Researcher: The target is a WYL domain-containing protein from Alphaproteobacteria, possibly just one domain of it: MEELICKAIQRRTRISFMYKGVRREVEPHLLGYDFRGKLTLSAWQLQGNSEEGFRNFHISEIAGIARGLIGFPRPRPGYNPNDQTIPQVVCRLGLHQVT

The starting minibinder is: PPARPEDDPEEEEERRLFLEFLAQQRAQGRGGMSAVELIAEFQRYARRVLRARRARGETPEEERRRRAA

Modeller: All structures and outcomes here are computed, with each change judged from a predicted interface and nothing measured.

Researcher: The first mutant has E14P and L22M, both in the binder's first helix. Glu14 packs against the target's Phe35 and forms a salt bridge with its Arg36, while Leu22 rests on its Gln84. What happens?

Modeller: Predicted affinity falls. Pro14 still meets target Phe35 but cannot make the salt bridge, Met22 only grazes target Gln84, and the binder shifts. Proline may also strain the helix, though either change could be responsible. The starting design remains the parent, the one each new mutant is built on and compared with.

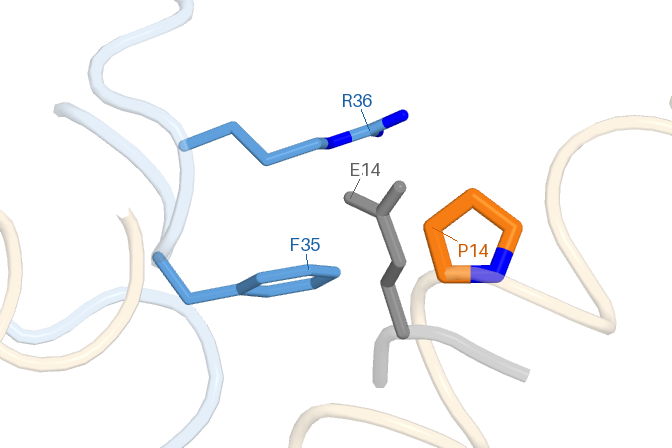
E14P beside target Phe35 and Arg36, with the old side chain gray, the new one orange and target residues blue. These views use one predicted model apiece and draw its polar contacts as dashes; the discussion ignores those that don't recur across predictions.

Researcher: What about E11L with E14H? Both glutamates pair with target Arg36, and Glu11 also hydrogen-bonds to target His58, close to the like charge of target Asp34.

Modeller: The modelled interaction gets much weaker, and no reliable binding arrangement emerges. Removing two acidic partners of that arginine together is a plausible cause.

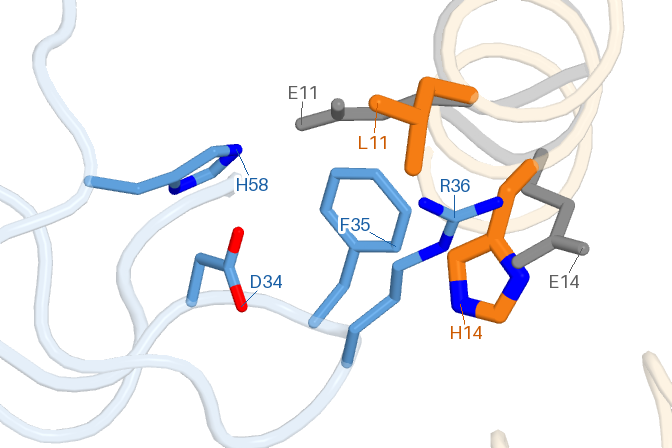
E11L and E14H laid onto the parent's pose, near target Asp34, Phe35, Arg36 and His58.

Researcher: And D8E with F42Y? Asp8, in the binder's opening loop, brushes target Arg36. Phe42, in the second helix, packs against target Phe35.

Modeller: That pair comes out far behind in the prediction, with the binder's placement uncertain. Both changes are chemically modest. Tyrosine's hydroxyl might suit a nonpolar contact poorly, but the contacts offer no clear explanation.

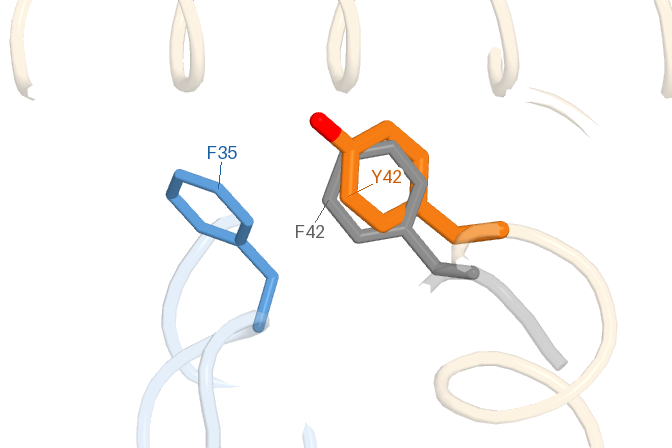
F42Y next to target Phe35.

Researcher: Suppose E14P comes with F18L. Glu14 touches target Phe35 and Arg36, and Phe18, one helical turn along, lies against target Phe35 and Thr85.

Modeller: The predicted effect is strongly negative, leaving no dependable model of the complex. E14P does less harm alongside L22M, which suggests that the aromatic ring at position 18 matters.

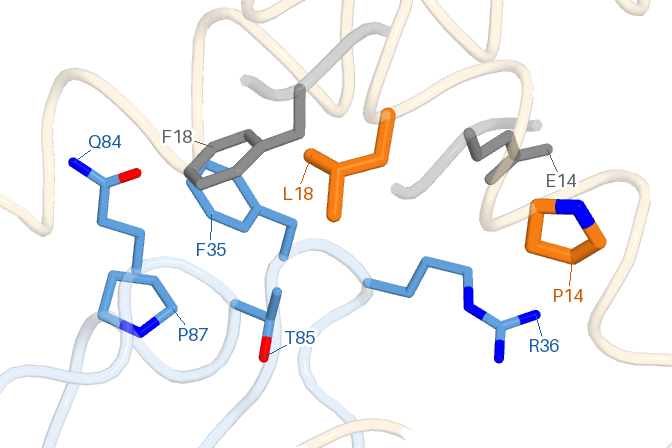
F18L and E14P among target Phe35, Arg36, Thr85 and Pro87.

Researcher: How do E11M and R15E fare? Glu11 contacts target Arg36 and His58. Arg15 packs on target Phe35 and Thr85 and hydrogen-bonds to the threonine.

Modeller: They are predicted to weaken binding greatly, and the binder finds no convincing position. Glutamate at 15 may cover the target's ring less well and bring unwelcome charge near target Asp34, but its effect cannot be separated from that of E11M.

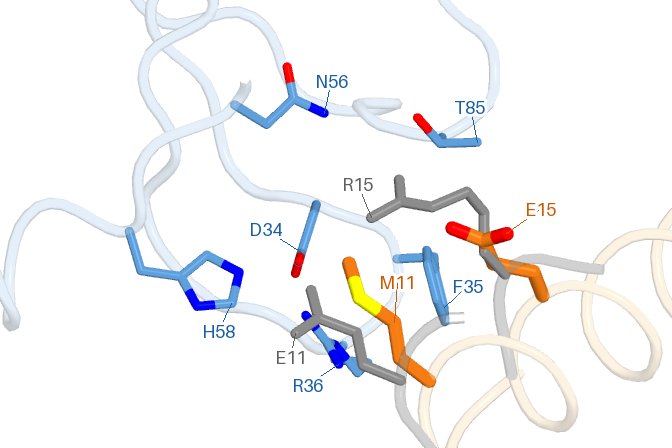
E11M and R15E near target Asp34, Phe35, Arg36, His58 and Thr85.

Researcher: Take E11D, E14K and A35V. The two glutamates flank target Arg36, while the binder's Ala35, in the second helix, sits against target Pro87 and Gln88.

Modeller: Predicted affinity falls steeply, and the docking becomes unreliable. Lysine puts a positive charge where the target's arginine had an acidic partner, so repulsion is likely. The shorter aspartate and bulkier valine may contribute too.

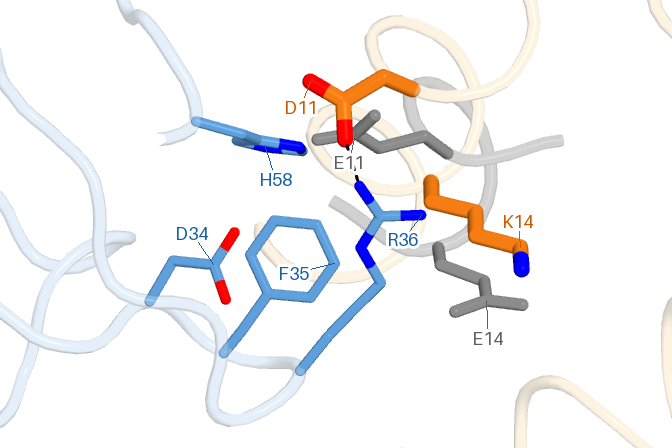
E11D and E14K around target Phe35, Arg36 and His58.

Researcher: What if E11D is paired with R4P and E6D? In the loop, Arg4 hydrogen-bonds to target Ser50 and lies against the like-charged target Arg55, which forms a salt bridge with the binder's Glu6. Glu11 reaches target Arg36 and His58.

Modeller: This mutant lands far behind in the prediction, without a trustworthy interface. Aspartate keeps the charge but is one carbon shorter, so both acids may fall short of their partners. The proline's own effect is unclear.

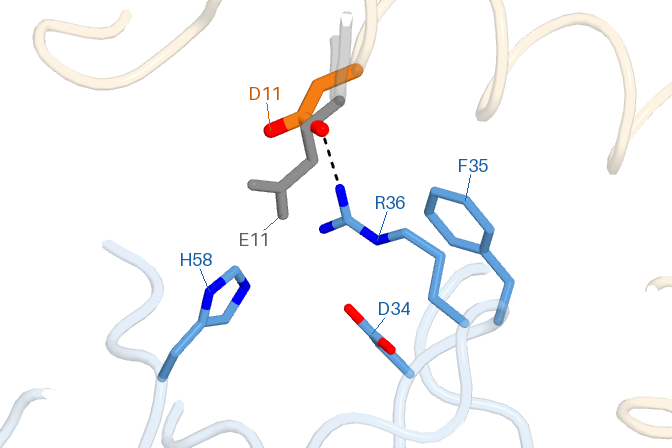
E11D beside target Asp34, Arg36 and His58.

Researcher: Next are E10R and F18G. Glu10 has only a glancing contact with target Arg36, and Phe18 packs on target Phe35 and Thr85.

Modeller: The modelled interaction weakens sharply, and the binder's position is unresolved. Glycine removes the ring and tends to loosen a helix, while the new arginine may repel the target's.

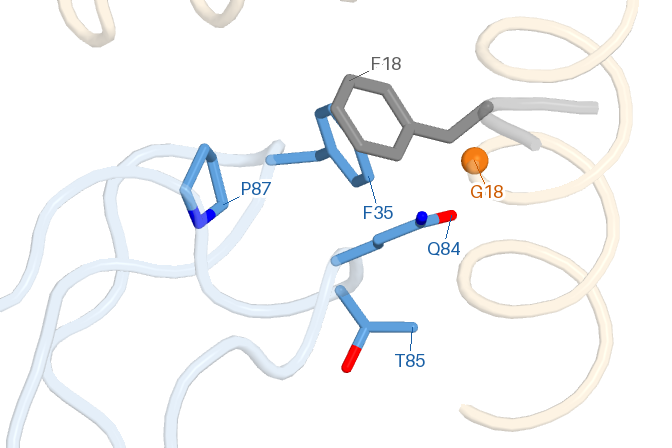
F18G facing target Phe35, Gln84, Thr85 and Pro87.

Researcher: And R4V with F42D? Arg4 touches target Ser50 and Arg55, and Phe42 leans on target Phe35.

Modeller: The predicted effect is heavily negative, with no credible bound structure. I suspect the aspartate, since a small charged group is a poor partner for an aromatic face, though the valine could share the blame.

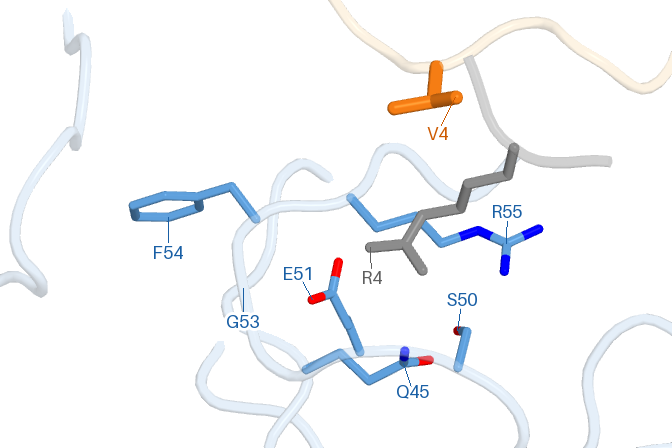
R4V laid onto the parent's pose, near target Ser50, Phe54 and Arg55.

Researcher: What do E10L and L19N do? Glu10 skims target Arg36, and Leu19, in the first helix, packs against target Thr85.

Modeller: Predicted affinity drops a long way, and where the binder sits becomes doubtful. Asparagine is more polar than leucine and less suited to a helix, which may spoil the packing. Losing an acid near the target's arginine could also count.

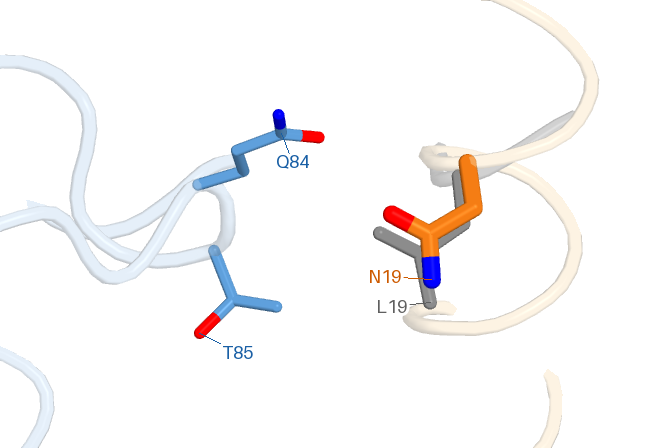
L19N beside target Gln84 and Thr85.

Researcher: Consider L17A with L22R, both in the first helix. Leu17 has no steady contact with the target, and Leu22 rests on target Gln84.

Modeller: The modelled interaction gets stronger. Arg22 keeps the packing and adds a hydrogen bond to the backbone of target Gln84, while Ala17 stays out of contact. Elsewhere the binder's Phe18 gains target Pro87, its Leu19 gains target Gln84 and its Ile39 gains target Asp34, although Glu11 loses its salt bridge and Arg15 its hydrogen bond. A long side chain with a donor at its tip plausibly suits this target loop, but neither change appears alone. Both carry forward into the new parent.

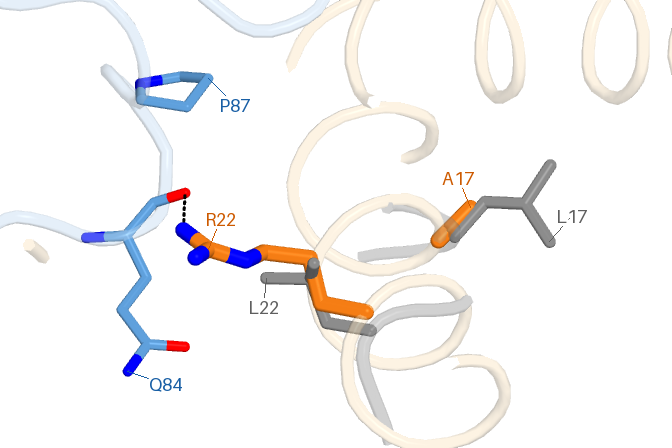
L22R and L17A, with target Gln84 and Pro87.

Researcher: On that parent, what about E14D and F18A? Glu14 still touches target Phe35 and pairs with target Arg36. Phe18 now spans target Phe35, Thr85 and Pro87.

Modeller: The mutant comes out well behind in the prediction, and no binding mode is convincing. Alanine probably leaves a gap where the ring joined two target loops, and aspartate may not reach the arginine.

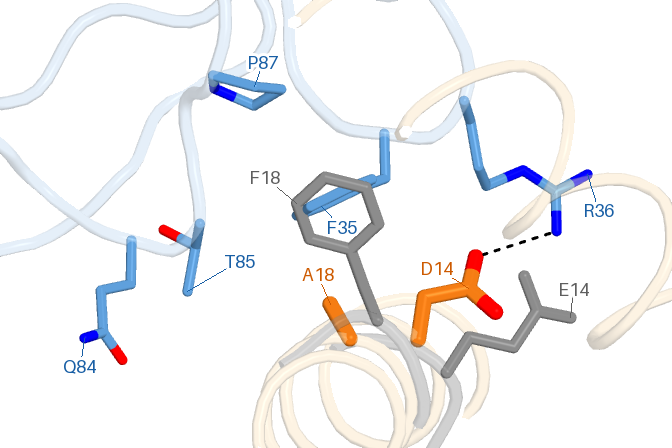
F18A and E14D near target Phe35, Arg36, Thr85 and Pro87.

Researcher: And E14G, R15K and L38A together? Glu14 contacts target Phe35 and Arg36, Arg15 lies on target Phe35 and Thr85, and Leu38, in the second helix, just reaches target Pro87.

Modeller: These are predicted to weaken binding severely, and the complex cannot be placed with confidence. Glycine gives up the salt bridge and some helix stability, which may be enough. Lysine also lacks arginine's flat end for packing against a ring.

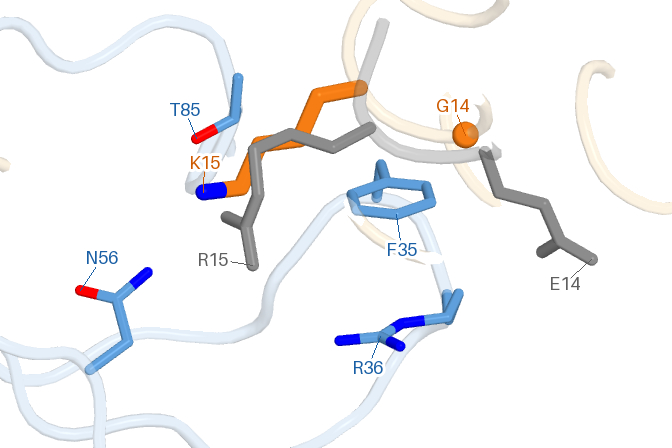
R15K and E14G around target Phe35, Arg36 and Thr85.

Researcher: How about R4P, E11Y and V36L? Arg4 lies against target Arg55. Glu11 touches target Arg36 and His58, near target Asp34. The binder's Val36, in the second helix, grazes target Gln88.

Modeller: Predicted affinity rises. Tyr11 packs against target Phe35, and Leu36 against target Gln88. The backbone at Pro4 hydrogen-bonds to target Arg55, and the binder's Pro2 settles along target Phe54, Arg55 and Asn56. The gain may come from removing two like-charge pairings and adding an aromatic contact, though R4P also appears in an earlier losing mutant and cannot take the credit alone. All three changes join the parent.

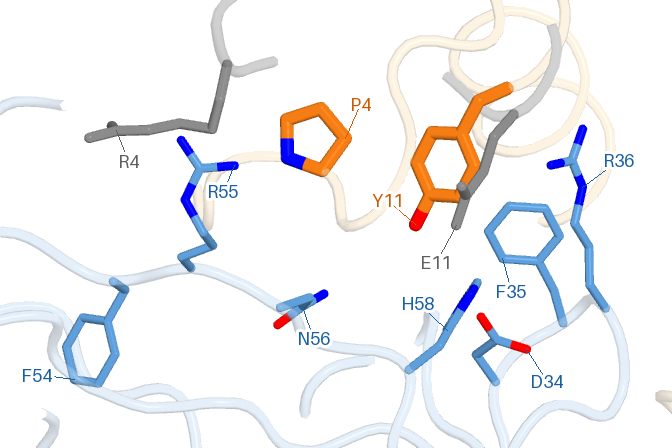
E11Y and R4P with target Asp34, Phe35, Phe54, Arg55 and Asn56.

Researcher: What follows from R15L and F42W? Arg15 packs on target Phe35 and Thr85, and Phe42 meets the same phenylalanine.

Modeller: The predicted effect is negative. Leu15 keeps both contacts, but Trp42 hardly reaches target Phe35. The binder's Phe18 loses target Thr85, and its Glu6 loses target Lys38 and His58, despite some new loop contacts. The larger ring may fit poorly, although the leucine could also alter the seating.

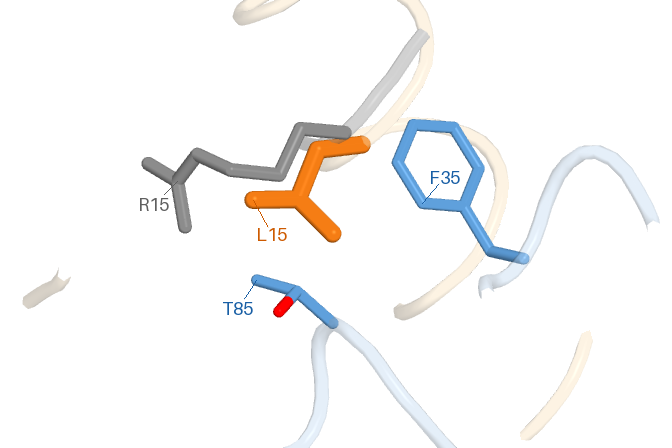
R15L against target Phe35 and Thr85.

Researcher: Now take Y11W with L38K. Tyr11 packs on target Phe35, and Leu38 lightly touches target Pro87.

Modeller: The modelled interaction becomes far weaker, with no settled placement. Tryptophan may be too bulky here, or lysine may disturb the nonpolar packing around position 38.

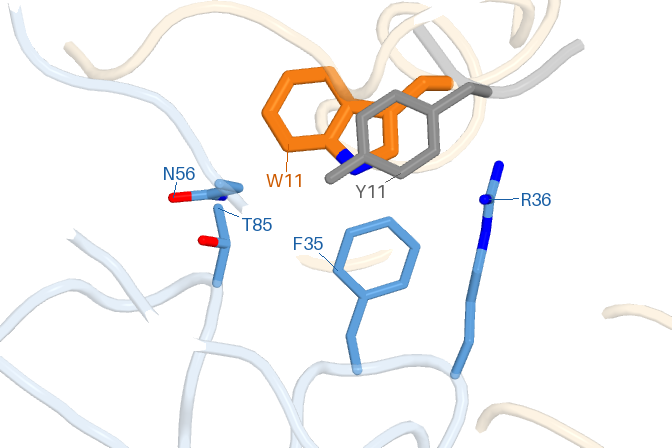
Y11W near target Phe35, Arg36, Asn56 and Thr85.

Researcher: And Y11L with I39G? Tyr11 sits on target Phe35. Ile39, in the second helix, contacts target Tyr33, Asp34, Phe35 and Pro87.

Modeller: Predicted affinity falls drastically, and the bound arrangement is uncertain. Glycine likely empties a well-packed spot and loosens the helix, while leucine gives up the aromatic pairing.

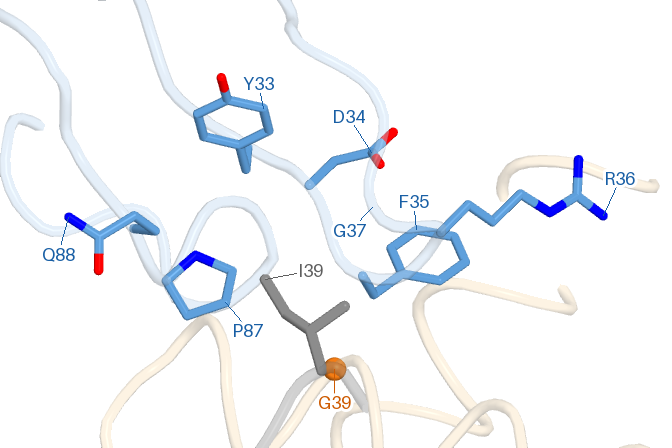
I39G laid onto the parent's pose, facing target Tyr33, Asp34, Phe35 and Pro87.

Researcher: What about E20R and L36A? Glu20, in the first helix, makes no lasting target contact, and Leu36 packs on target Gln88.

Modeller: This mutant comes out ahead in the prediction and becomes the parent. Arg20 has no steady contact either, and Ala36 only brushes target Gln88. The contacts do not explain the gain, but they suggest that leucine's packing at 36 is dispensable.

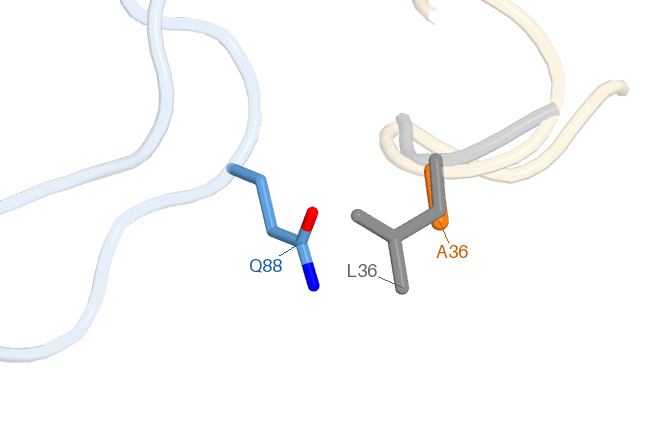
L36A beside target Gln88.

Researcher: Which design is best overall?

Modeller: That latest parent, which is far ahead of the start in the prediction and has a confidently modelled interface. It carries R4P, E11Y, L17A, E20R, L22R and V36A, the last by way of leucine.

Its sequence is: PPAPPEDDPEYEEERRAFLRFRAQQRAQGRGGMSAAELIAEFQRYARRVLRARRARGETPEEERRRRAA

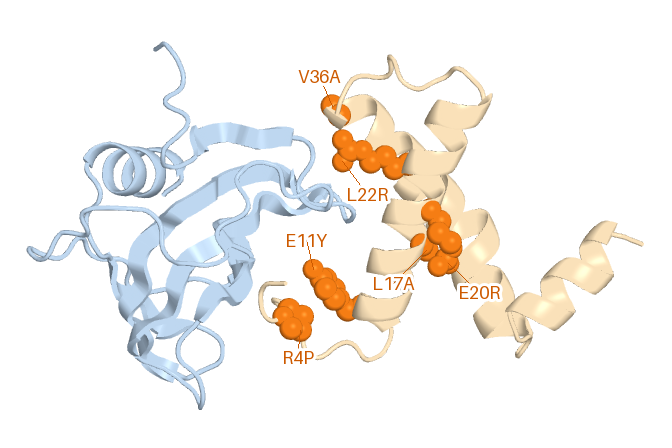
The whole final complex, with the target pale blue, the binder pale orange and side chains that differ from the start as orange spheres.

Researcher: So what does this target want from a binder?

Modeller: The predictions favor enclosing target Phe35 with the binder's Tyr11, Phe18 and Phe42 rings and its long Arg15. Beside these, the binder's nonpolar Phe18, Leu19, Ala35 and Ile39 cover the target loop from Gln84 to Gln88, and Arg22 donates a hydrogen bond to that loop's backbone.

They also favor acids around target Arg36, supplied by the binder's Glu6, Asp8 and Glu14, with Glu6 also pairing with target Lys38. The binder's proline-rich opening loop lies along target Phe54 to His58, held by packing and backbone hydrogen bonds. Binder positions 17, 20 and 36 need little or no target contact.

Because the changes come in groups, the warnings are inferences. The predictions discourage shrinking the binder's Phe18 or Ile39, making Leu19 or Phe42 more polar, putting tryptophan at 11 or 42, placing glycine or proline within the contact helices, and shortening, removing or reversing the acid at 14.